Binder variants against a Mammaliicoccus pathogenicity island protein

Target sequence: MKNELFEIVNLKDDMEILQEKFDDLIQSNQWLIEEHFCSDRLKSKDEMMKHGIGYYEQRIRLTQSQKLLEVYQKEMDELIFKLDSELNKLHEEGAEND

Starting binder sequence: MLERVIKRAEAELRLNKRLYEASPGDSRLRAELAAEIEAIASALSAFQAYRDAGGRDRRLLERIVEEASAEIASPRLRAFIQELVN

Backbone model:
Amino acid sequence: MKNELFEIVNLKDDMEILQEKFDDLIQSNQWLIEEHFCSDRLKSKDEMMKHGIGYYEQRIRLTQSQKLLEVYQKEMDELIFKLDSELNKLHEEGAEND
Amino acid sequence: MLERVIKRAEAELRLNKRLYEASPGDSRLRAELAAEIEAIASALSAFQAYRDAGGRDRRLLERIVEEASAEIASPRLRAFIQELVN
């Protein structure tokens, strides 16, 4: 009981760190949108050319964002697995003690 | 404006560190990220010290911006920093 509660508190701390990682990624994507996708449509030739000049940077930022999303999804899966394991231990201990 | 630059630099620093951690085995990318992390961290330290000292020495600000712009690779962050002296 006491050991599982300690581990669950540690898992909550890890989840809060992961949430901060998602917050930073959201902020980065907001900047990408504001800097490269602020208009609803590209209407003028100048707008189309400016967007095209920025393509390489846009591609890099999107690729990095996708990579971090994949890593963070894996981190979330690992935390859920560990939490499920601790909850199963608590369930087993309750059955033993009744 | 300086506060906005500091906040942007802090966020870019964290993002570069996370990308570094997410790229084990890619030695070239890690070297590029490490250099950018060092450059942004150095610039951030200088901007924070400048702010904490009162933020009134225009020539010192110009030197900090020049040094940061020479070392930081990100064109967007460089442009944002350069607005401090325009």

All structures here are computer models, and their binding is predicted rather than measured.

1. Q: Would you keep the R8M variant of the binder or drop it? A: Drop it; predicted binding suffers badly. Arg8, on the binder's first helix, lies against target Trp31 and forms a salt bridge with target Glu35, despite the like charge of target Arg61 nearby. Methionine is long but uncharged, so losing the bridge is a plausible cause, although the variant cannot be placed reliably on the target. The starting design remains the incumbent, meaning the best design so far, on which each variant is built and against which it is judged.

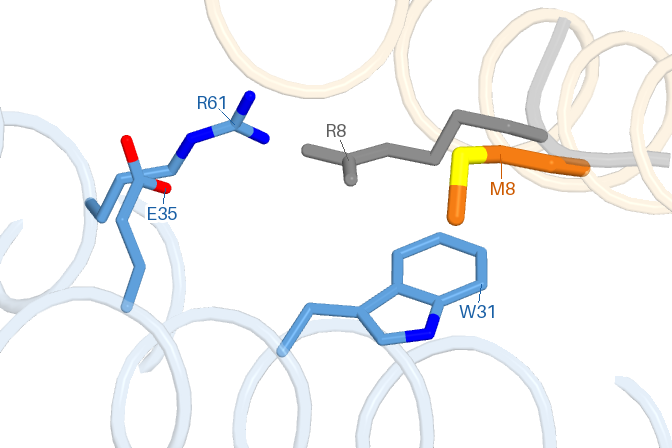
R8M is shown with the old side chain in gray, the new one in orange, and target Trp31, Glu35 and Arg61 in blue. Each close-up shows one of several predicted models, with close polar atoms joined by dashes; only those that persist from model to model count as bonds in the text.

2. Q: What would you expect R76D to do to the strength of binding, if anything? A: Strengthen it, according to the prediction. Arg76, on the binder's fourth helix, forms salt bridges with target Glu35 and Glu57. Asp76 sits against both acids, which looks unfavorable, but it also pairs with target Arg61 and hydrogen-bonds to target His36. Binder Ser74 gains a hydrogen bond to target Glu57 as well. These gains seem to outweigh the repulsion and the lost bridges, and R76D is carried forward.

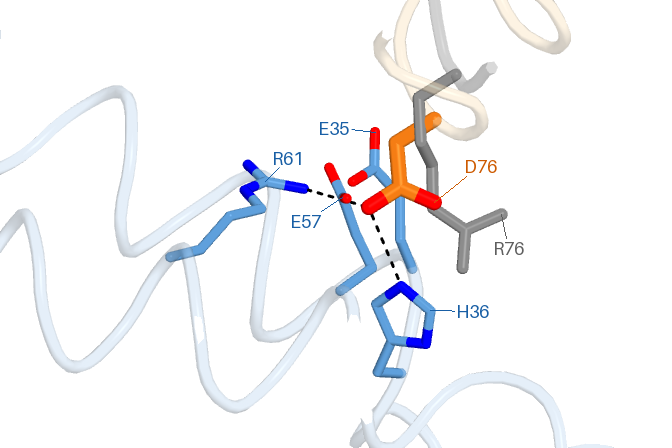
R76D is shown with target Glu35, His36, Glu57 and Arg61.

3. Q: Pick the word for the R18K+D76S variant's binding: stronger or weaker? A: Weaker, as modelled. On the binder's first helix, Lys18 still touches target Lys21 but lacks the salt bridge that Arg18 makes with target Asp24. Binder Ser76 hydrogen-bonds to target Glu57 and Arg61, giving up the charge pairing with the latter and the bond to target His36. Binder Leu15 gains contact with target Leu25. Each substitution removes a salt bridge, so either could be responsible, and neither is kept.

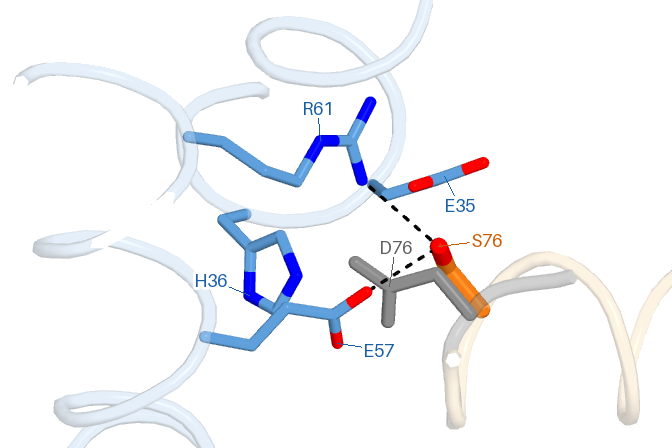
D76S is shown with target Glu35, His36, Glu57 and Arg61.

4. Q: Would you keep the R18H variant or drop it? A: Keep it; predicted binding improves. Binder His18 gives up arginine's salt bridge with target Asp24, stays against target Lys21, and meets target Tyr72 with both packing and a hydrogen bond. Its neighbor Leu19 gains contact with target Lys67. A more compact side chain may suit this site better than a long, positive one beside a lysine. The incumbent now carries R18H+R76D.

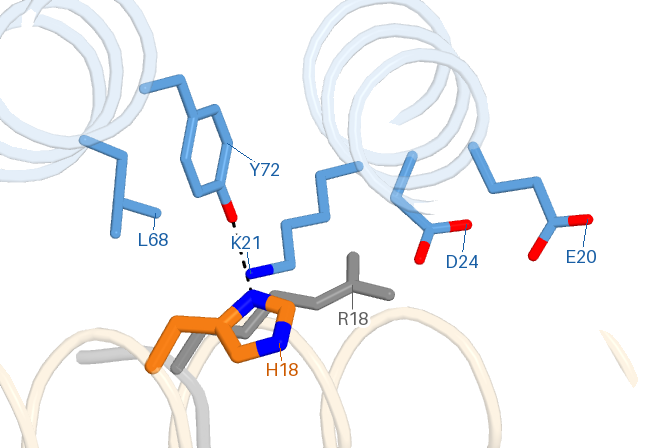
R18H is shown with target Glu20, Lys21, Asp24, Leu68 and Tyr72.

5. Q: What effect, if any, would you expect E12D+L33P to have on binding? A: It is predicted to weaken it. Neither binder Glu12, in the first helix, nor Leu33, in the second, has a lasting contact with the target. Asp12 only grazes target Trp31, and Pro33 finds no partner. Contacts shift elsewhere: binder Arg30 gains a salt bridge with target Glu57, while binder Leu15, His18 and Leu19 lose their packing against target Asp24, Tyr72 and Lys67, respectively. Proline may distort the second helix, but its effect cannot be separated from that of E12D. The incumbent stays.

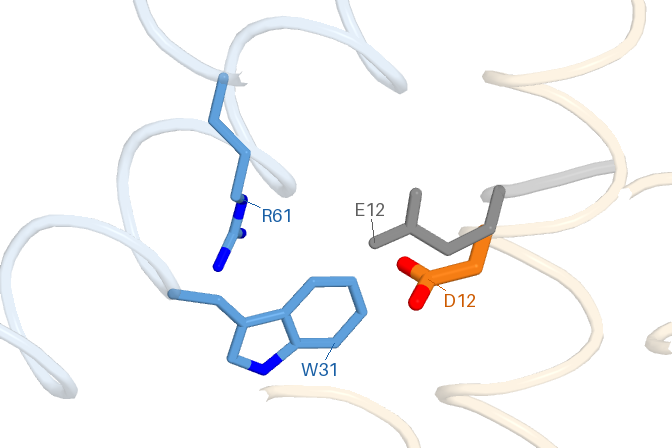
E12D is shown with target Trp31 and Arg61.

6. Q: Is the V65I variant's binding stronger or weaker? A: Neither; it is computed to be about equal. Position 65 is on the binder's third helix, where neither valine nor the slightly larger isoleucine engages the target. A conservative change away from the interface presumably has little to act on, and it is not adopted.

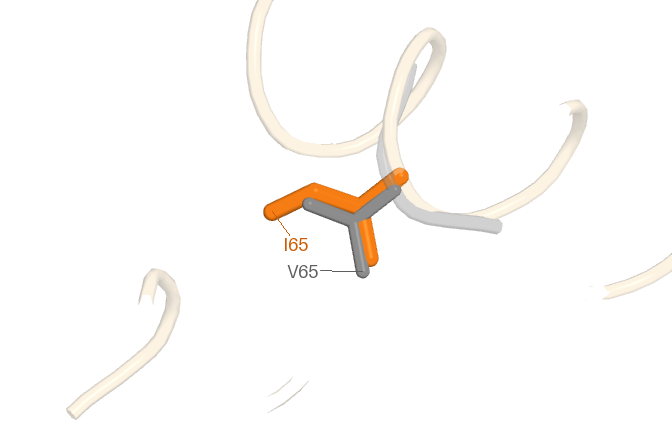
V65I is shown, with no target residue near enough to draw.

7. Q: Should the R14Y variant be kept or dropped? A: Dropped; predicted binding falls sharply. Arg14, on the binder's first helix, forms a salt bridge with target Asp24, which a neutral, bulky tyrosine cannot reproduce. Modelling gives no trustworthy bound arrangement, so the new contacts are unknown, but the result suggests that this charge pair is an anchor.

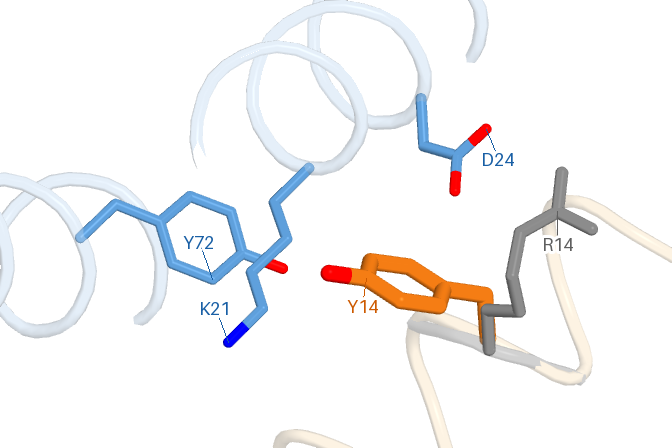
R14Y is laid onto the incumbent's pose, beside target Lys21, Asp24 and Tyr72.

8. Q: What would you expect L15Y to do to binding, if anything? A: Weaken it greatly, by the prediction. Leu15, on the binder's first helix, nestles against target Asp24, Leu25 and Leu68. Tyrosine keeps both leucine contacts and trades Asp24 for target Ser28. Meanwhile, binder His18 leaves target Tyr72 for Asp24, and binder Leu19 loses target Lys67. The ring is probably too large to fit without disturbing its neighbors, and the incumbent keeps Leu15.

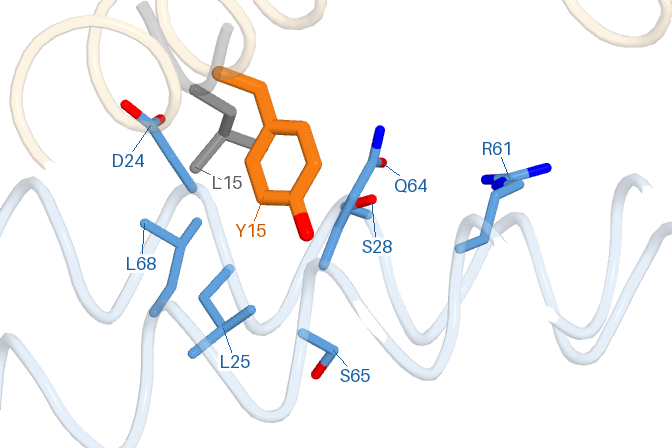
L15Y is shown with nearby target residues, including Asp24, Leu25, Ser28 and Leu68.

9. Q: Which word fits the D76E variant's binding: stronger or weaker? A: Weaker, in the model. Binder Glu76 retains the salt bridge with target Arg61 and the hydrogen bond to target His36. It still lies against target Glu35, but no longer against Glu57. Since the charge is unchanged, the extra methylene group probably makes the fit looser or adds flexibility that must be lost on binding. Asp76 stays.

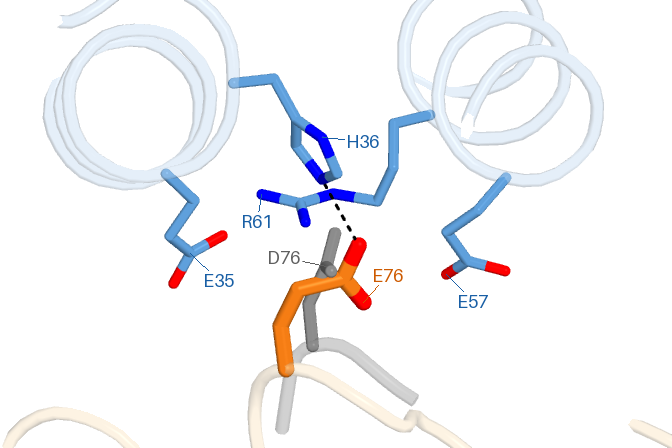
D76E is shown with target Glu35, His36, Glu57 and Arg61.

10. Q: Would you keep the L33M variant or drop it? A: Either way; predicted binding hardly shifts. Like leucine, methionine makes no consistent target contact from this spot on the binder's second helix. Both are hydrophobic and comfortable in helices, which may explain the tolerance. The incumbent retains Leu33.

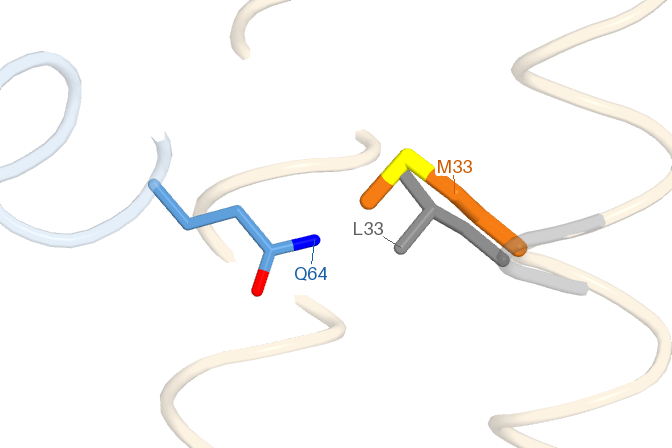
L33M is shown with target Gln64.

11. Q: How would you expect H18V to change binding, if at all? A: Hardly at all, the prediction says. Binder Val18 loses histidine's contacts with target Lys21 and Tyr72, including the hydrogen bond, and rests against target Leu68 instead. That bond therefore seems dispensable when a compact side chain finds a hydrophobic contact in its place. His18 remains in the incumbent.

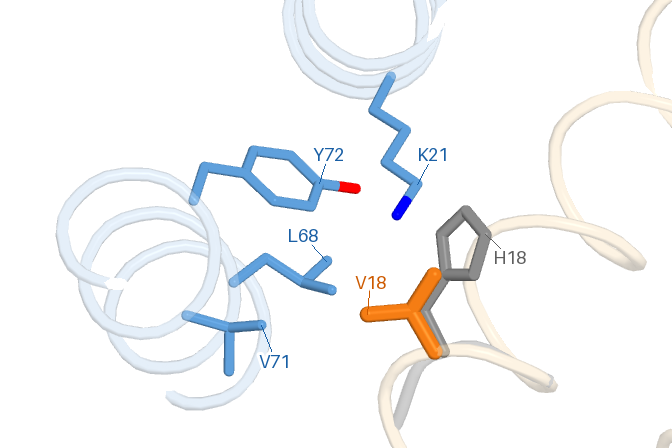
H18V is shown with target Lys21, Leu68, Val71 and Tyr72.

12. Q: Pick the word for the P75V variant's binding: stronger or weaker? A: Neither; the predictions are about level. Pro75, at the start of the binder's fourth helix, leans on target Glu57, whereas Val75 makes a backbone hydrogen bond to it. Valine has the backbone NH that proline lacks, so one modest interaction may simply replace another. Pro75 stays.

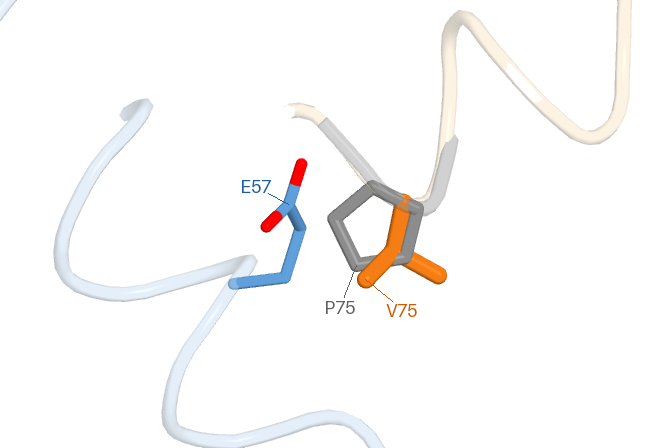
P75V is shown with target Glu57.

13. Q: Is E12Q+H18Q a variant to keep or to drop? A: Drop it; computed binding suffers. Binder Gln18 reproduces histidine's contacts with target Lys21 and Tyr72, hydrogen bond included. Binder Gln12 just brushes target Ser28, where glutamate has no regular partner. Farther off, binder Asp76 gains a backbone hydrogen bond to target Glu57 and loses its packing with target Glu35. These small changes do not clearly explain the decline, and neither substitution can be singled out.

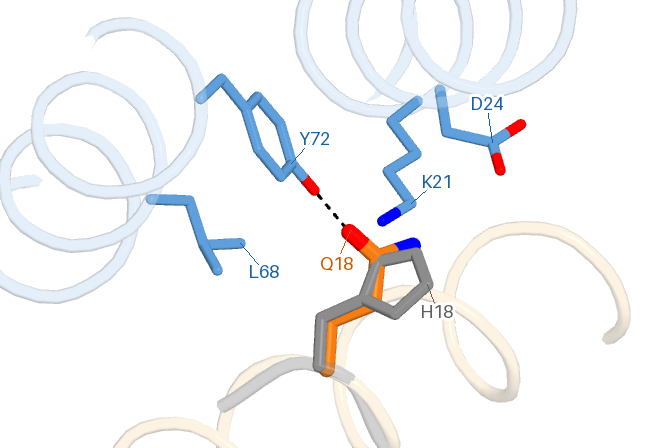
H18Q is shown with target Lys21, Asp24, Leu68 and Tyr72.

14. Q: What would you expect A11V+L29Y to do to binding, if anything? A: Strengthen it, as modelled. On the binder's first helix, Val11 keeps alanine's contact with target Trp31 and also reaches target Asp24. On its second helix, Tyr29 hydrogen-bonds to target Gln64, whereas Leu29 has no stable target contact. Fuller packing and the added polar contact may both help, though their shares are unknown. Both substitutions join R18H+R76D in the incumbent.

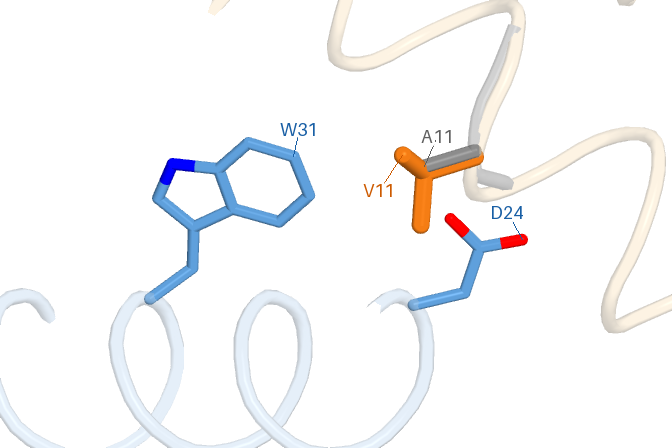
A11V is shown with target Asp24 and Trp31.

15. Q: Is binding stronger or weaker for the F80Y variant? A: Neither; it is predicted to be much the same. Phe80, on the binder's fourth helix, only skims target Glu35, and Tyr80 adds an equally faint contact with target Trp31. The extra hydroxyl appears to find no useful partner at this edge of the interface, and the incumbent is unchanged.

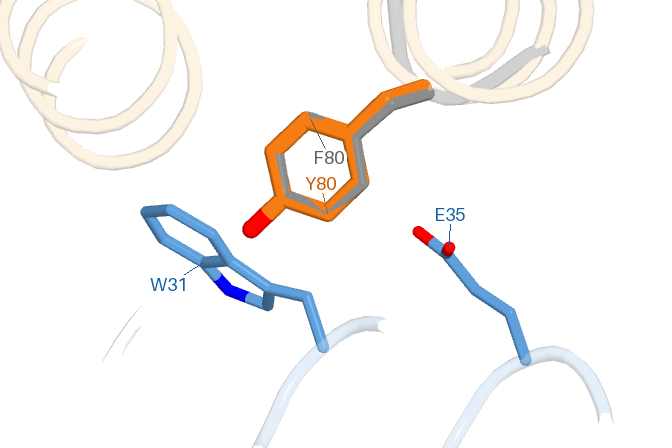
F80Y is shown with target Trp31 and Glu35.

16. Q: Would you keep the D76K variant or drop it? A: Drop it; predicted binding weakens. Binder Lys76 lies against target Glu35 and Glu57 without forming a salt bridge to either, and it loses aspartate's links to target His36 and Arg61. Together with the arginine result, this suggests that reaching those two partners matters more than complementing the nearby acids.

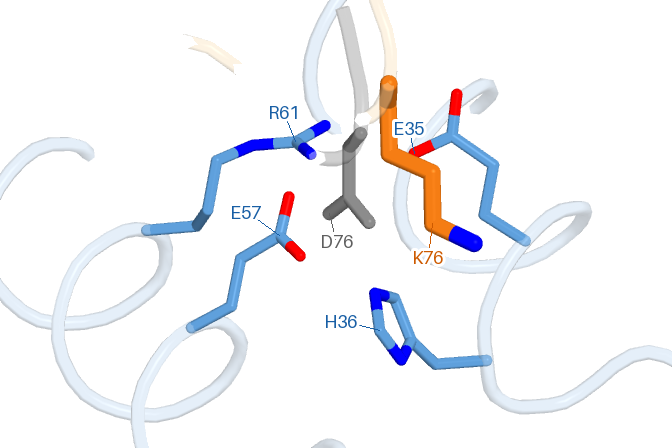
D76K is shown with target Glu35, His36, Glu57 and Arg61.

The best design in the series carries A11V+R18H+L29Y+R76D. It is predicted to bind far better than the starting design, and its interface is modelled with confidence.

Final binder sequence: MLERVIKRAEVELRLNKHLYEASPGDSRYRAELAAEIEAIASALSAFQAYRDAGGRDRRLLERIVEEASAEIASPDLRAFIQELVN

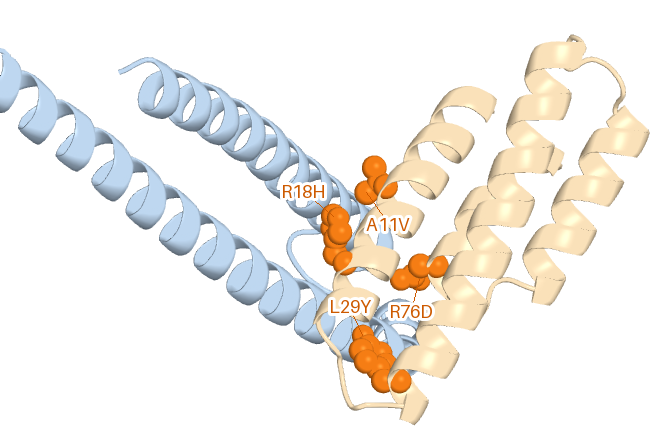
The whole final complex is shown with the target in pale blue, the binder in pale orange, and the side chains that differ from the start as orange spheres.

Against this target, the predictions favor a binder whose first helix carries most of the interface. They favor arginine at binder positions 8 and 14, paired with target Glu35 and Asp24, and leucine at 15, which meets target Leu68 alongside binder Leu19. Binder position 18 does best with a compact residue, either histidine against target Tyr72 or valine against target Leu68. Binder Val11 and Tyr29 are favored as a pair, the first touching target Asp24 and Trp31 and the second bonding to target Gln64. On the fourth helix, the preferred residue at 76 is aspartate, a short acid that engages target His36 and Arg61.

The predictions argue against trading either arginine for the neutral residues tried, putting a bulky tyrosine at 15, or using a longer or positive side chain at 76. Proline within the second helix and changes at 12 deserve caution, though they are tested only in combination. Conservative substitutions at binder positions 33, 65 and 80, and valine at 75, leave predicted binding about where it is.